Side-chain substitutions in a minibinder against MraZ

An arginine projects from a loop of the transcriptional regulator MraZ of Alphaproteobacteria, within reach of both helices of a 66-residue minibinder. All structures described here are computed, and the effect of each substitution is inferred from the predicted interface rather than measured.

Target sequence: MQLFLSTFQNKIDKKGRVSVPASFRAVLSDQTFQGIVVFRSLTHPAIEGFSMTRMEKLSQDLDQLDAFSQDYEDWTASIFADSHQLPFDSEGRVQLPEIFCNYAGITDVVAFIGRGKSFQLWNPSTFEMYQNQARDRLKNKEHGLRVVT

Starting binder: MSIPQQIHAIAADFFEESRKKLMKLLFSSNGKDKKIVEDQIKALGELEDYVYIELNELLNKEREAQ

Modelled complex:
């Protein structure tokens, strides 16, 4: 089982091309599609990144839910309609669409954030602010926060 | 795998399975129950983010020490 781990920062050029970290490409190397699947995060000013294999599993997991609920339809439309398949070039780079860069506030550097079975792309400064906020929220809730089991 | 990598794998499995179960509850819930499930999914996501932030810092330090 290979995982997207660690954080990396790579420069993005004016055409939106950015190198995907070699360790992330290694995780992706055992699938037929040589590239990443991305969509705009519903909860953060960031881009969600998946393998094609993981995207297919997400689709299967959602199909096991009540397909007739309006919430199900809204979630699936938002994720799958926004999804973009970005192939690797010969140097292991992908081209991020301008609308994704604008959404995440990415201008010159992309932070790649490993999340085990998936990853995220962020503006580095925005991610640093989020890291600090996340730690502050957990610290402020340390007596009341519970993990759902 | 190193210990931080093994912990990351355990966390990834735990959060994926927990989120899947809560999503099933969410889509079968209504009214006040739906709000409760939504709040728990949000709380789970915040905890997950914190866990990966901390583990990635450990992994980053391991990579930089090489």
């Amino acid at each position: 089982m290979q995982l997207f781990l660690s954080t990396f920062q790579n420069k993005i050029d004016k055409k939106g091309r950015v190198s995907v970290p070699a360790s992330f490409r290694a995780v992706l190397s055992d699938q037929t599609f040589q590239g990443i699947v991305v969509f705009r995060s519903l909860t953060h000013p960031a881009i969600e990144g998946f393998s094609m294999t993981r995207m297919e599993k997400l689709s299967q997991d959602l199909d096991q839910l009540d397909a007739f609920s309006q919430d199900y339809e809204d979630w699936t439309a938002s994720i799958f309609a926004d999804s973009h398949q970005l192939p690797f070039d010969s140097e292991g780079r992908v081209q991020l669409p301008e609308i994704f860069c604008n959404y995440a506030g990415i201008t010159d550097v992309v932070a790649f954030i490993g999340r085990g079975k998936s990853f995220q792309l962020w503006n580095p400064s925005t991610f640093e602010m989020y890291q600090n906020q996340a730690r502050d929220r957990l610290k402020n809730k340390e007596h009341g926060l519970r993990v759902v089991t | 795998m190193s210990i931080p990598q093994q912990i990351h794998a355990i966390a990834a499995d735990f959060f994926e399975e927990s989120r899947k179960k809560l999503m099933k509850l969410l889509f079968s819930s209504n009214g006040k129950d739906k709000k409760i499930v939504e709040d728990q999914i949000k709380a789970l996501g915040e905890l997950e983010d914190y866990v990966y932030i901390e583990l990635n810092e450990l992994l980053n330090k391991e990579r930089e020490a090489q």

Each step modifies the template, the best design so far, and its substitutions are discarded unless stated otherwise.

The first step combines D13E and L59Y. Binder Asp13, on helix 1, forms a salt bridge with target Lys117, while Leu59, on helix 2, rests against target Leu5 and Ser6. The modelled interface deteriorates sharply, and the binder can no longer be placed reliably. Tyrosine may be too bulky here, although the longer acid could also contribute.

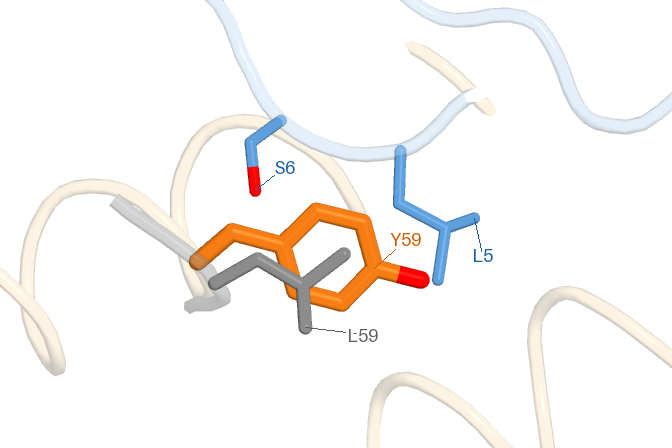
L59Y beside target Leu5 and Ser6, with the old side chain in gray, the new one in orange and target residues in blue. The close-ups each come from a single predicted structure, whose polar contacts are dashed; only those that persist from model to model count as bonds in the text.

In the E16D, Q40K step, binder Glu16 starts out paired with target Arg54 and Lys117, while Gln40 has no stable partner. Predicted binding is weaker. Aspartate preserves the salt bridges and binder Ala12 loses touch with target Lys117, but the contacts offer no clear explanation.

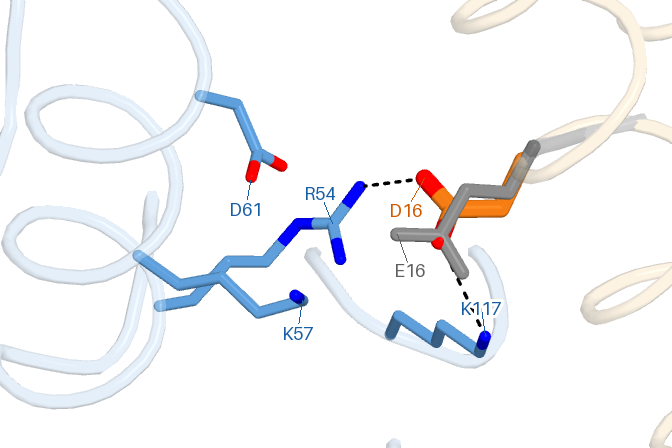
E16D among target Arg54, Lys57, Asp61 and Lys117.

D49P and L59S alter helix 2, where Asp49 hydrogen-bonds to target His44 and Tyr130 and pairs with the loop arginine, Arg115, and binder Leu59 meets target Leu5 and Ser6. The calculation strongly disfavors the pair and yields no dependable pose. Proline cannot replace the carboxylate and probably distorts the helix, while serine gives up hydrophobic surface.

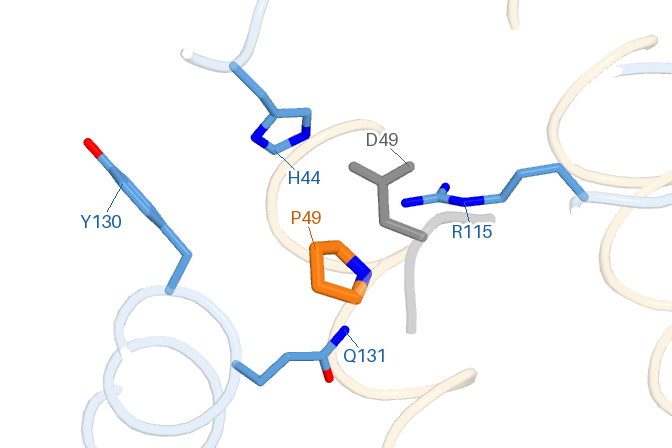
D49P with target His44, Arg115, Tyr130 and Gln131.

Next, H8Y accompanies E16D on helix 1. Binder His8 lies against target Leu5 and Arg115, and Glu16 against target Arg54 and Lys117. The modelled interface improves greatly, and both substitutions enter the template. Tyr8 keeps the histidine's contacts, reaches target Gly116 and hydrogen-bonds to the backbone of target Gly114. Asp16 retains its salt bridges and no longer sits close to the like charge of target Asp61. Since E16D also occurs in a disfavored pair, the tyrosine is the likelier cause, though it is not tested alone.

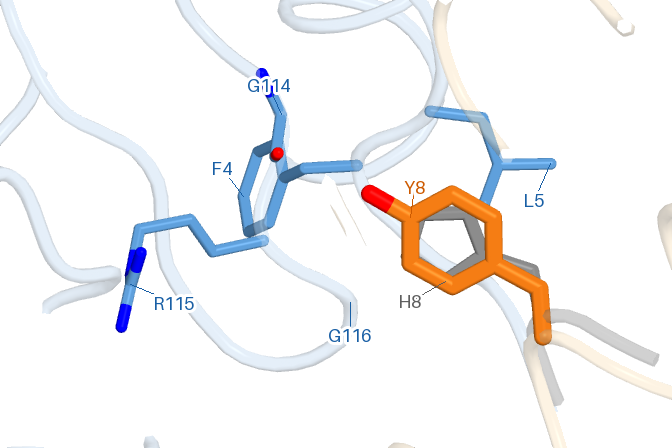
H8Y beside target Leu5, Gly114, Arg115 and Gly116.

F27K and D39E replace binder Phe27, which lies against target Tyr72 and Trp75, and Asp39, which makes no lasting contact. The step is expected to reduce affinity. Lys27 hydrogen-bonds to the backbone of target Leu65, apparently a poor exchange for aromatic packing.

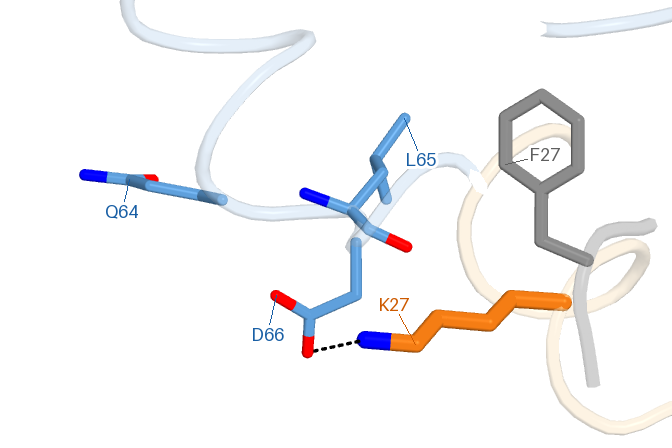
F27K near target Gln64, Leu65 and Asp66, with the old binder superimposed on the new pose.

The following step introduces Y52E and N56S. Binder Tyr52 leans on target Arg115, and Asn56 hydrogen-bonds to the target backbone at Ser6 and Gly114. Predicted binding is far weaker, with no trustworthy arrangement of the complex. Serine is probably too short to span these backbone segments, and glutamate lacks a ring to lay against the arginine.

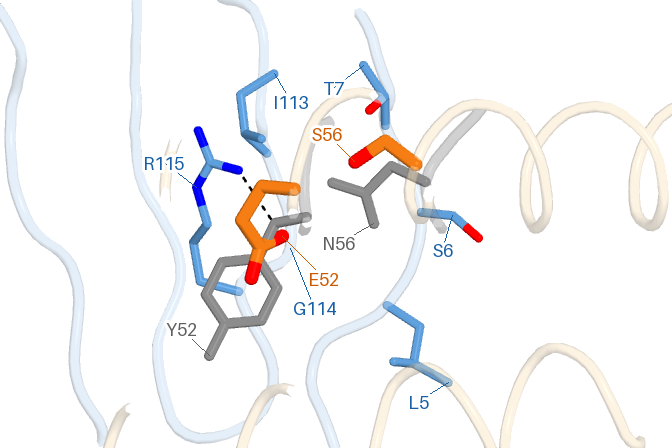
N56S and Y52E with target Ser6, Thr7, Gly114 and Arg115.

E46D and R63E both act on helix 2. In the template, Glu46 pairs with target Lys141, while Arg63 hydrogen-bonds to target Ser6 and the Thr7 backbone and lies along target Phe8. The modelled interface deteriorates. Asp46 has no persistent partner and Glu63 only grazes Ser6, so either loss could be responsible.

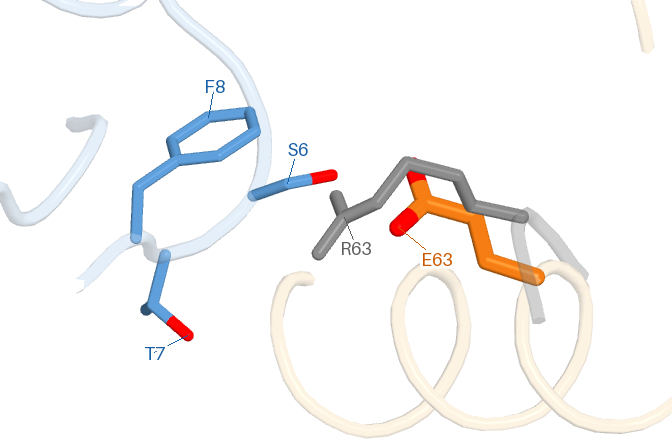
R63E beside target Ser6, Thr7 and Phe8.

Y8H is then combined with M23L. Binder Tyr8 is bonded to the target's Gly114 backbone, and Met23, on helix 1, touches target Trp75. This variant is strongly disfavored by the calculation. Leu23 maintains the tryptophan contact, whereas His8 meets only target Leu5 and Arg115, which suggests that the lost hold on the loop matters.

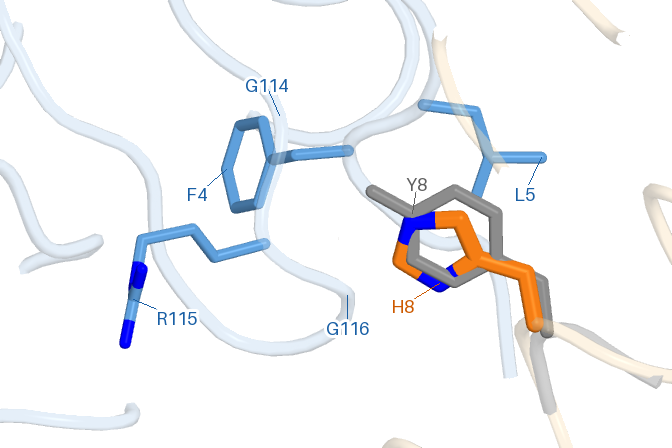
Y8H with target Leu5, Gly114, Arg115 and Gly116.

Y8I and K24F exchange the same loop-binding tyrosine and binder Lys24, which contacts target Leu65. Affinity is expected to fall. Phe24 still meets Leu65, but Ile8 touches only target Leu5, presumably because a short, branched side chain cannot reach the loop.

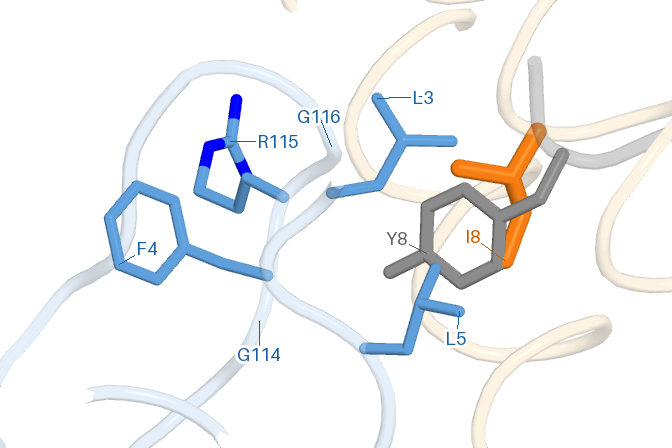
Y8I among target Leu3, Leu5 and Gly114 to Gly116.

Another step pairs Q5I with N56S. Binder Gln5 sits against target Leu5, and Asn56 links the target backbone at Ser6 and Gly114. The modelled interface deteriorates severely, leaving the binder's position uncertain. Both variants carrying Ser56 behave this way, which points to a need for the asparagine amide, although neither isolates it.

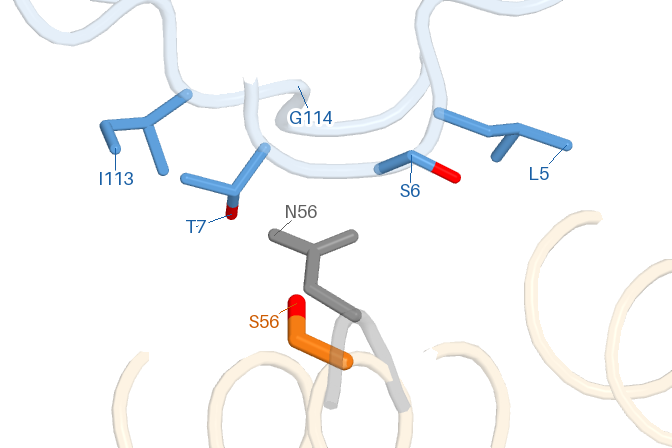
N56S near target Ser6, Thr7, Ile113 and Gly114.

M23L returns alongside E64D. Binder Met23 adjoins target Trp75, while Glu64, near the end of helix 2, has no regular target contact. Predicted binding is stronger, and the template takes on both substitutions. Leu23 stays against Trp75 and Asp64 remains free, so the contacts do not explain the gain. The less flexible leucine may simply suit the helix and the neighboring ring.

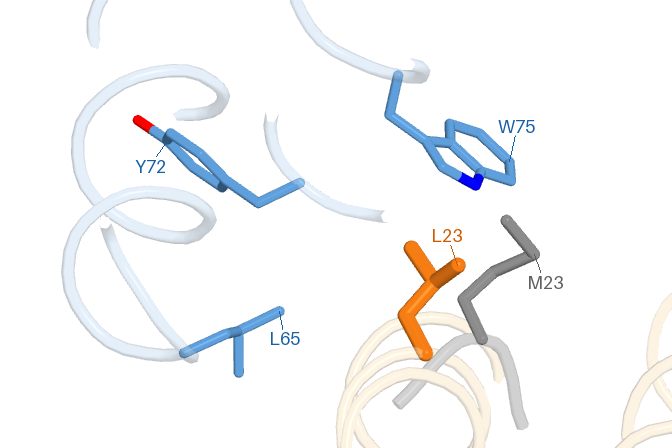
M23L with target Leu65, Tyr72 and Trp75.

On this template, Y8N and I53V replace the tyrosine at the target's Gly114 to Gly116 loop and binder Ile53, which touches target Gln131. The calculation disfavors the result. Asn8 contacts target Leu3 and Leu5 but leaves the loop, Val53 additionally reaches target Arg135, and binder Tyr52 gains a hydrogen bond to the target's Arg115 backbone. These additions seem insufficient to offset the missing tyrosine.

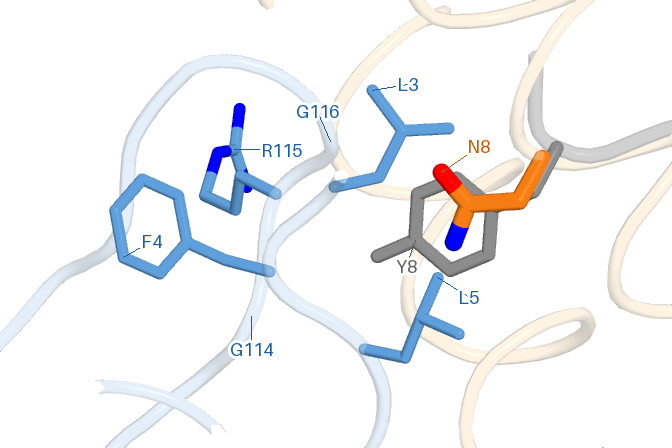
Y8N beside target Leu3, Leu5 and Gly114 to Gly116.

E54M and R63Q concern binder Glu54, salt-bridged to target Arg135, and Arg63, which engages target Thr7 and Phe8. A large reduction in affinity is predicted. Met54 finds no stable partner, and Gln63 hydrogen-bonds to target Ser6 instead. Loss of the charge pair and of the strand contacts may both count.

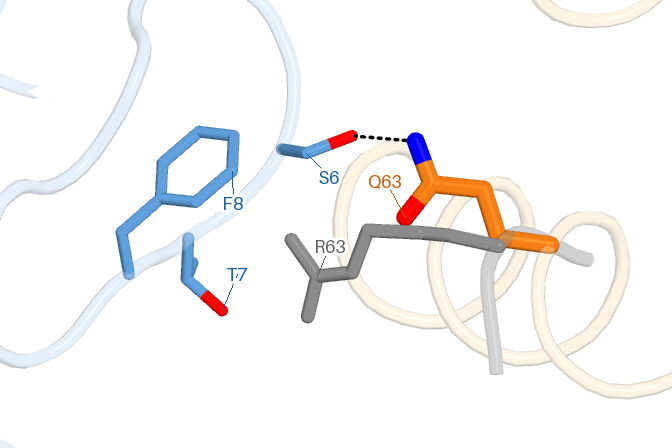
R63Q with target Ser6, Thr7 and Phe8.

Y8H is next tried with R19G. Binder Tyr8 holds the target loop, and Arg19 lies near the like charge of target Arg54. The modelled interface deteriorates. His8 again lacks the contacts with target Gly114 and Gly116. Gly19 removes a possible repulsion, but glycine may also destabilize helix 1.

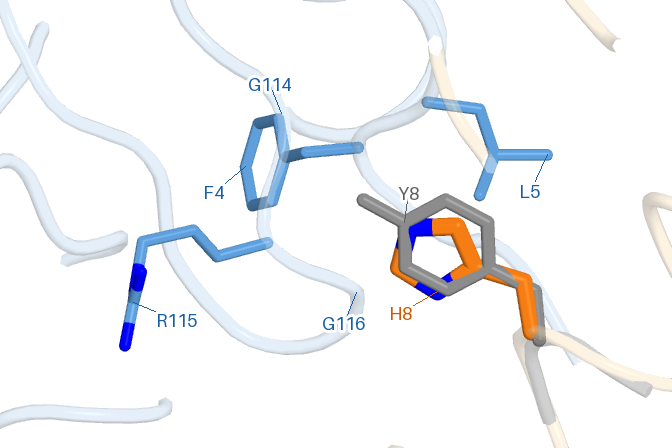
Y8H near target Phe4, Leu5 and Gly114 to Gly116.

Y8F and E48K alter binder Tyr8, bonded to the backbone of target Gly114, and Glu48, paired with target Arg115. Predicted binding is much weaker. Phe8 keeps the ring contacts but has no hydroxyl for the hydrogen bond, and Lys48 puts a positive charge beside Arg115. Both are plausible costs, and this step cannot separate them.

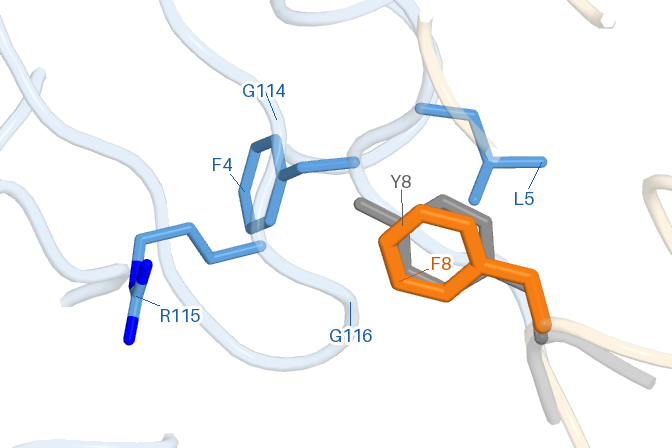
Y8F with target Leu5, Gly114, Arg115 and Gly116.

Y52W and R63V replace binder Tyr52, lying against target Arg115, and Arg63, lying along target Thr7 and Phe8. The combination is heavily disfavored by the calculation. Trp52 extends to target Gly116, but Val63 makes no lasting contact. Binder Tyr8 also loses its contact with Arg115, and binder Asn60 its bond to the Thr7 backbone. The larger ring may crowd the loop while valine falls short of the strand.

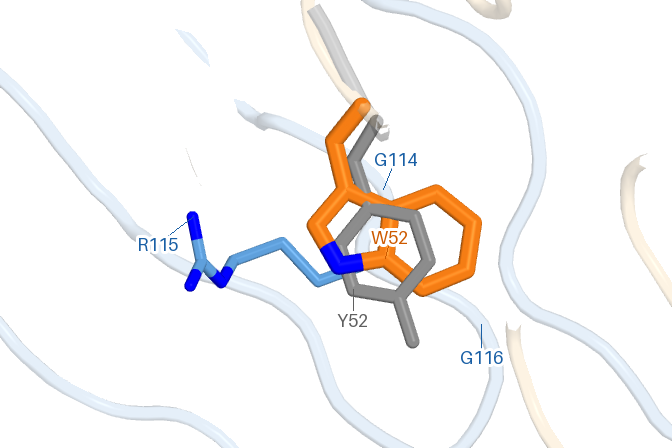
Y52W beside target Gly114, Arg115 and Gly116.

N60H and R63M change binder residues that both hydrogen-bond to the backbone of target Thr7, with Asn60 also bonding to its side chain. The modelled interface deteriorates markedly. His60 merely brushes target Ser6 and Thr7, and Met63 only skims Ser6, suggesting that this strand needs precisely placed polar groups.

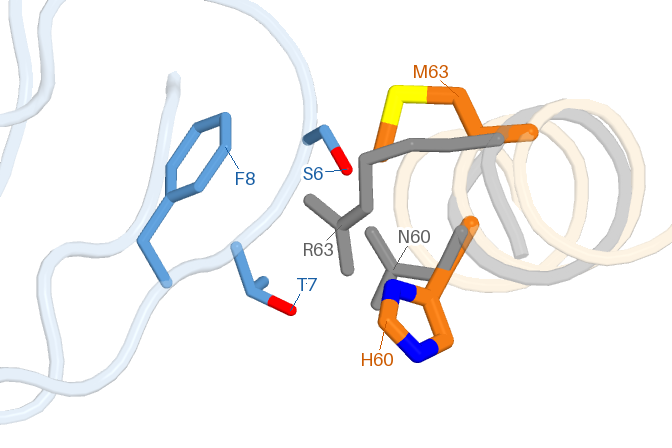
R63M and N60H with target Ser6, Thr7 and Phe8.

The best design overall carries H8Y, E16D, M23L and E64D. Its interface is modelled with confidence, and its predicted binding is far stronger than that of the starting binder.

Final binder: MSIPQQIYAIAADFFDESRKKLLKLLFSSNGKDKKIVEDQIKALGELEDYVYIELNELLNKERDAQ

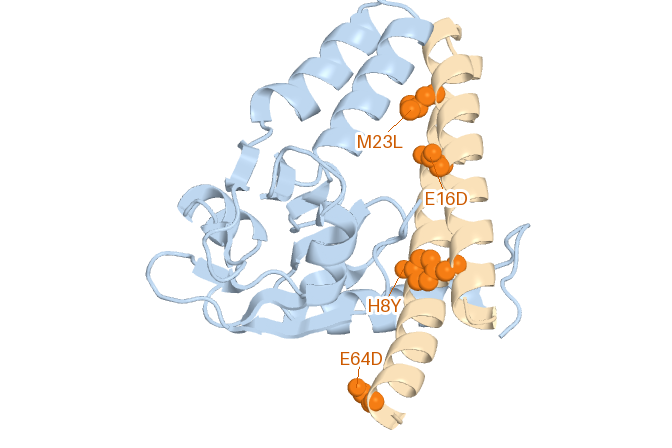
The final complex, with the target in pale blue, the binder in pale orange and side chains that differ from the start as orange spheres.

The predictions favor a binder that hydrogen-bonds to the target backbone at Ser6, Thr7 and Gly114. At binder position 8 they prefer tyrosine, the only residue tried that both covers the loop and bonds to Gly114. On helix 2 they favor the amides Asn56 and Asn60 and the long Arg63, with Glu48, Asp49 and Tyr52 surrounding target Arg115. Acids at binder positions 13, 16 and 54 complement target Lys117, Arg54 and Arg135, and the hydrophobic binder residues Leu23 and Phe27 cover target Trp75.

Changes to avoid in the binder include shortening Asn56, replacing Tyr8 or Arg63, putting proline within helix 2, and placing lysine at position 27 or 48. Because every step makes two substitutions, these preferences are inferences, best supported at positions 8, 56 and 63, where different variants agree.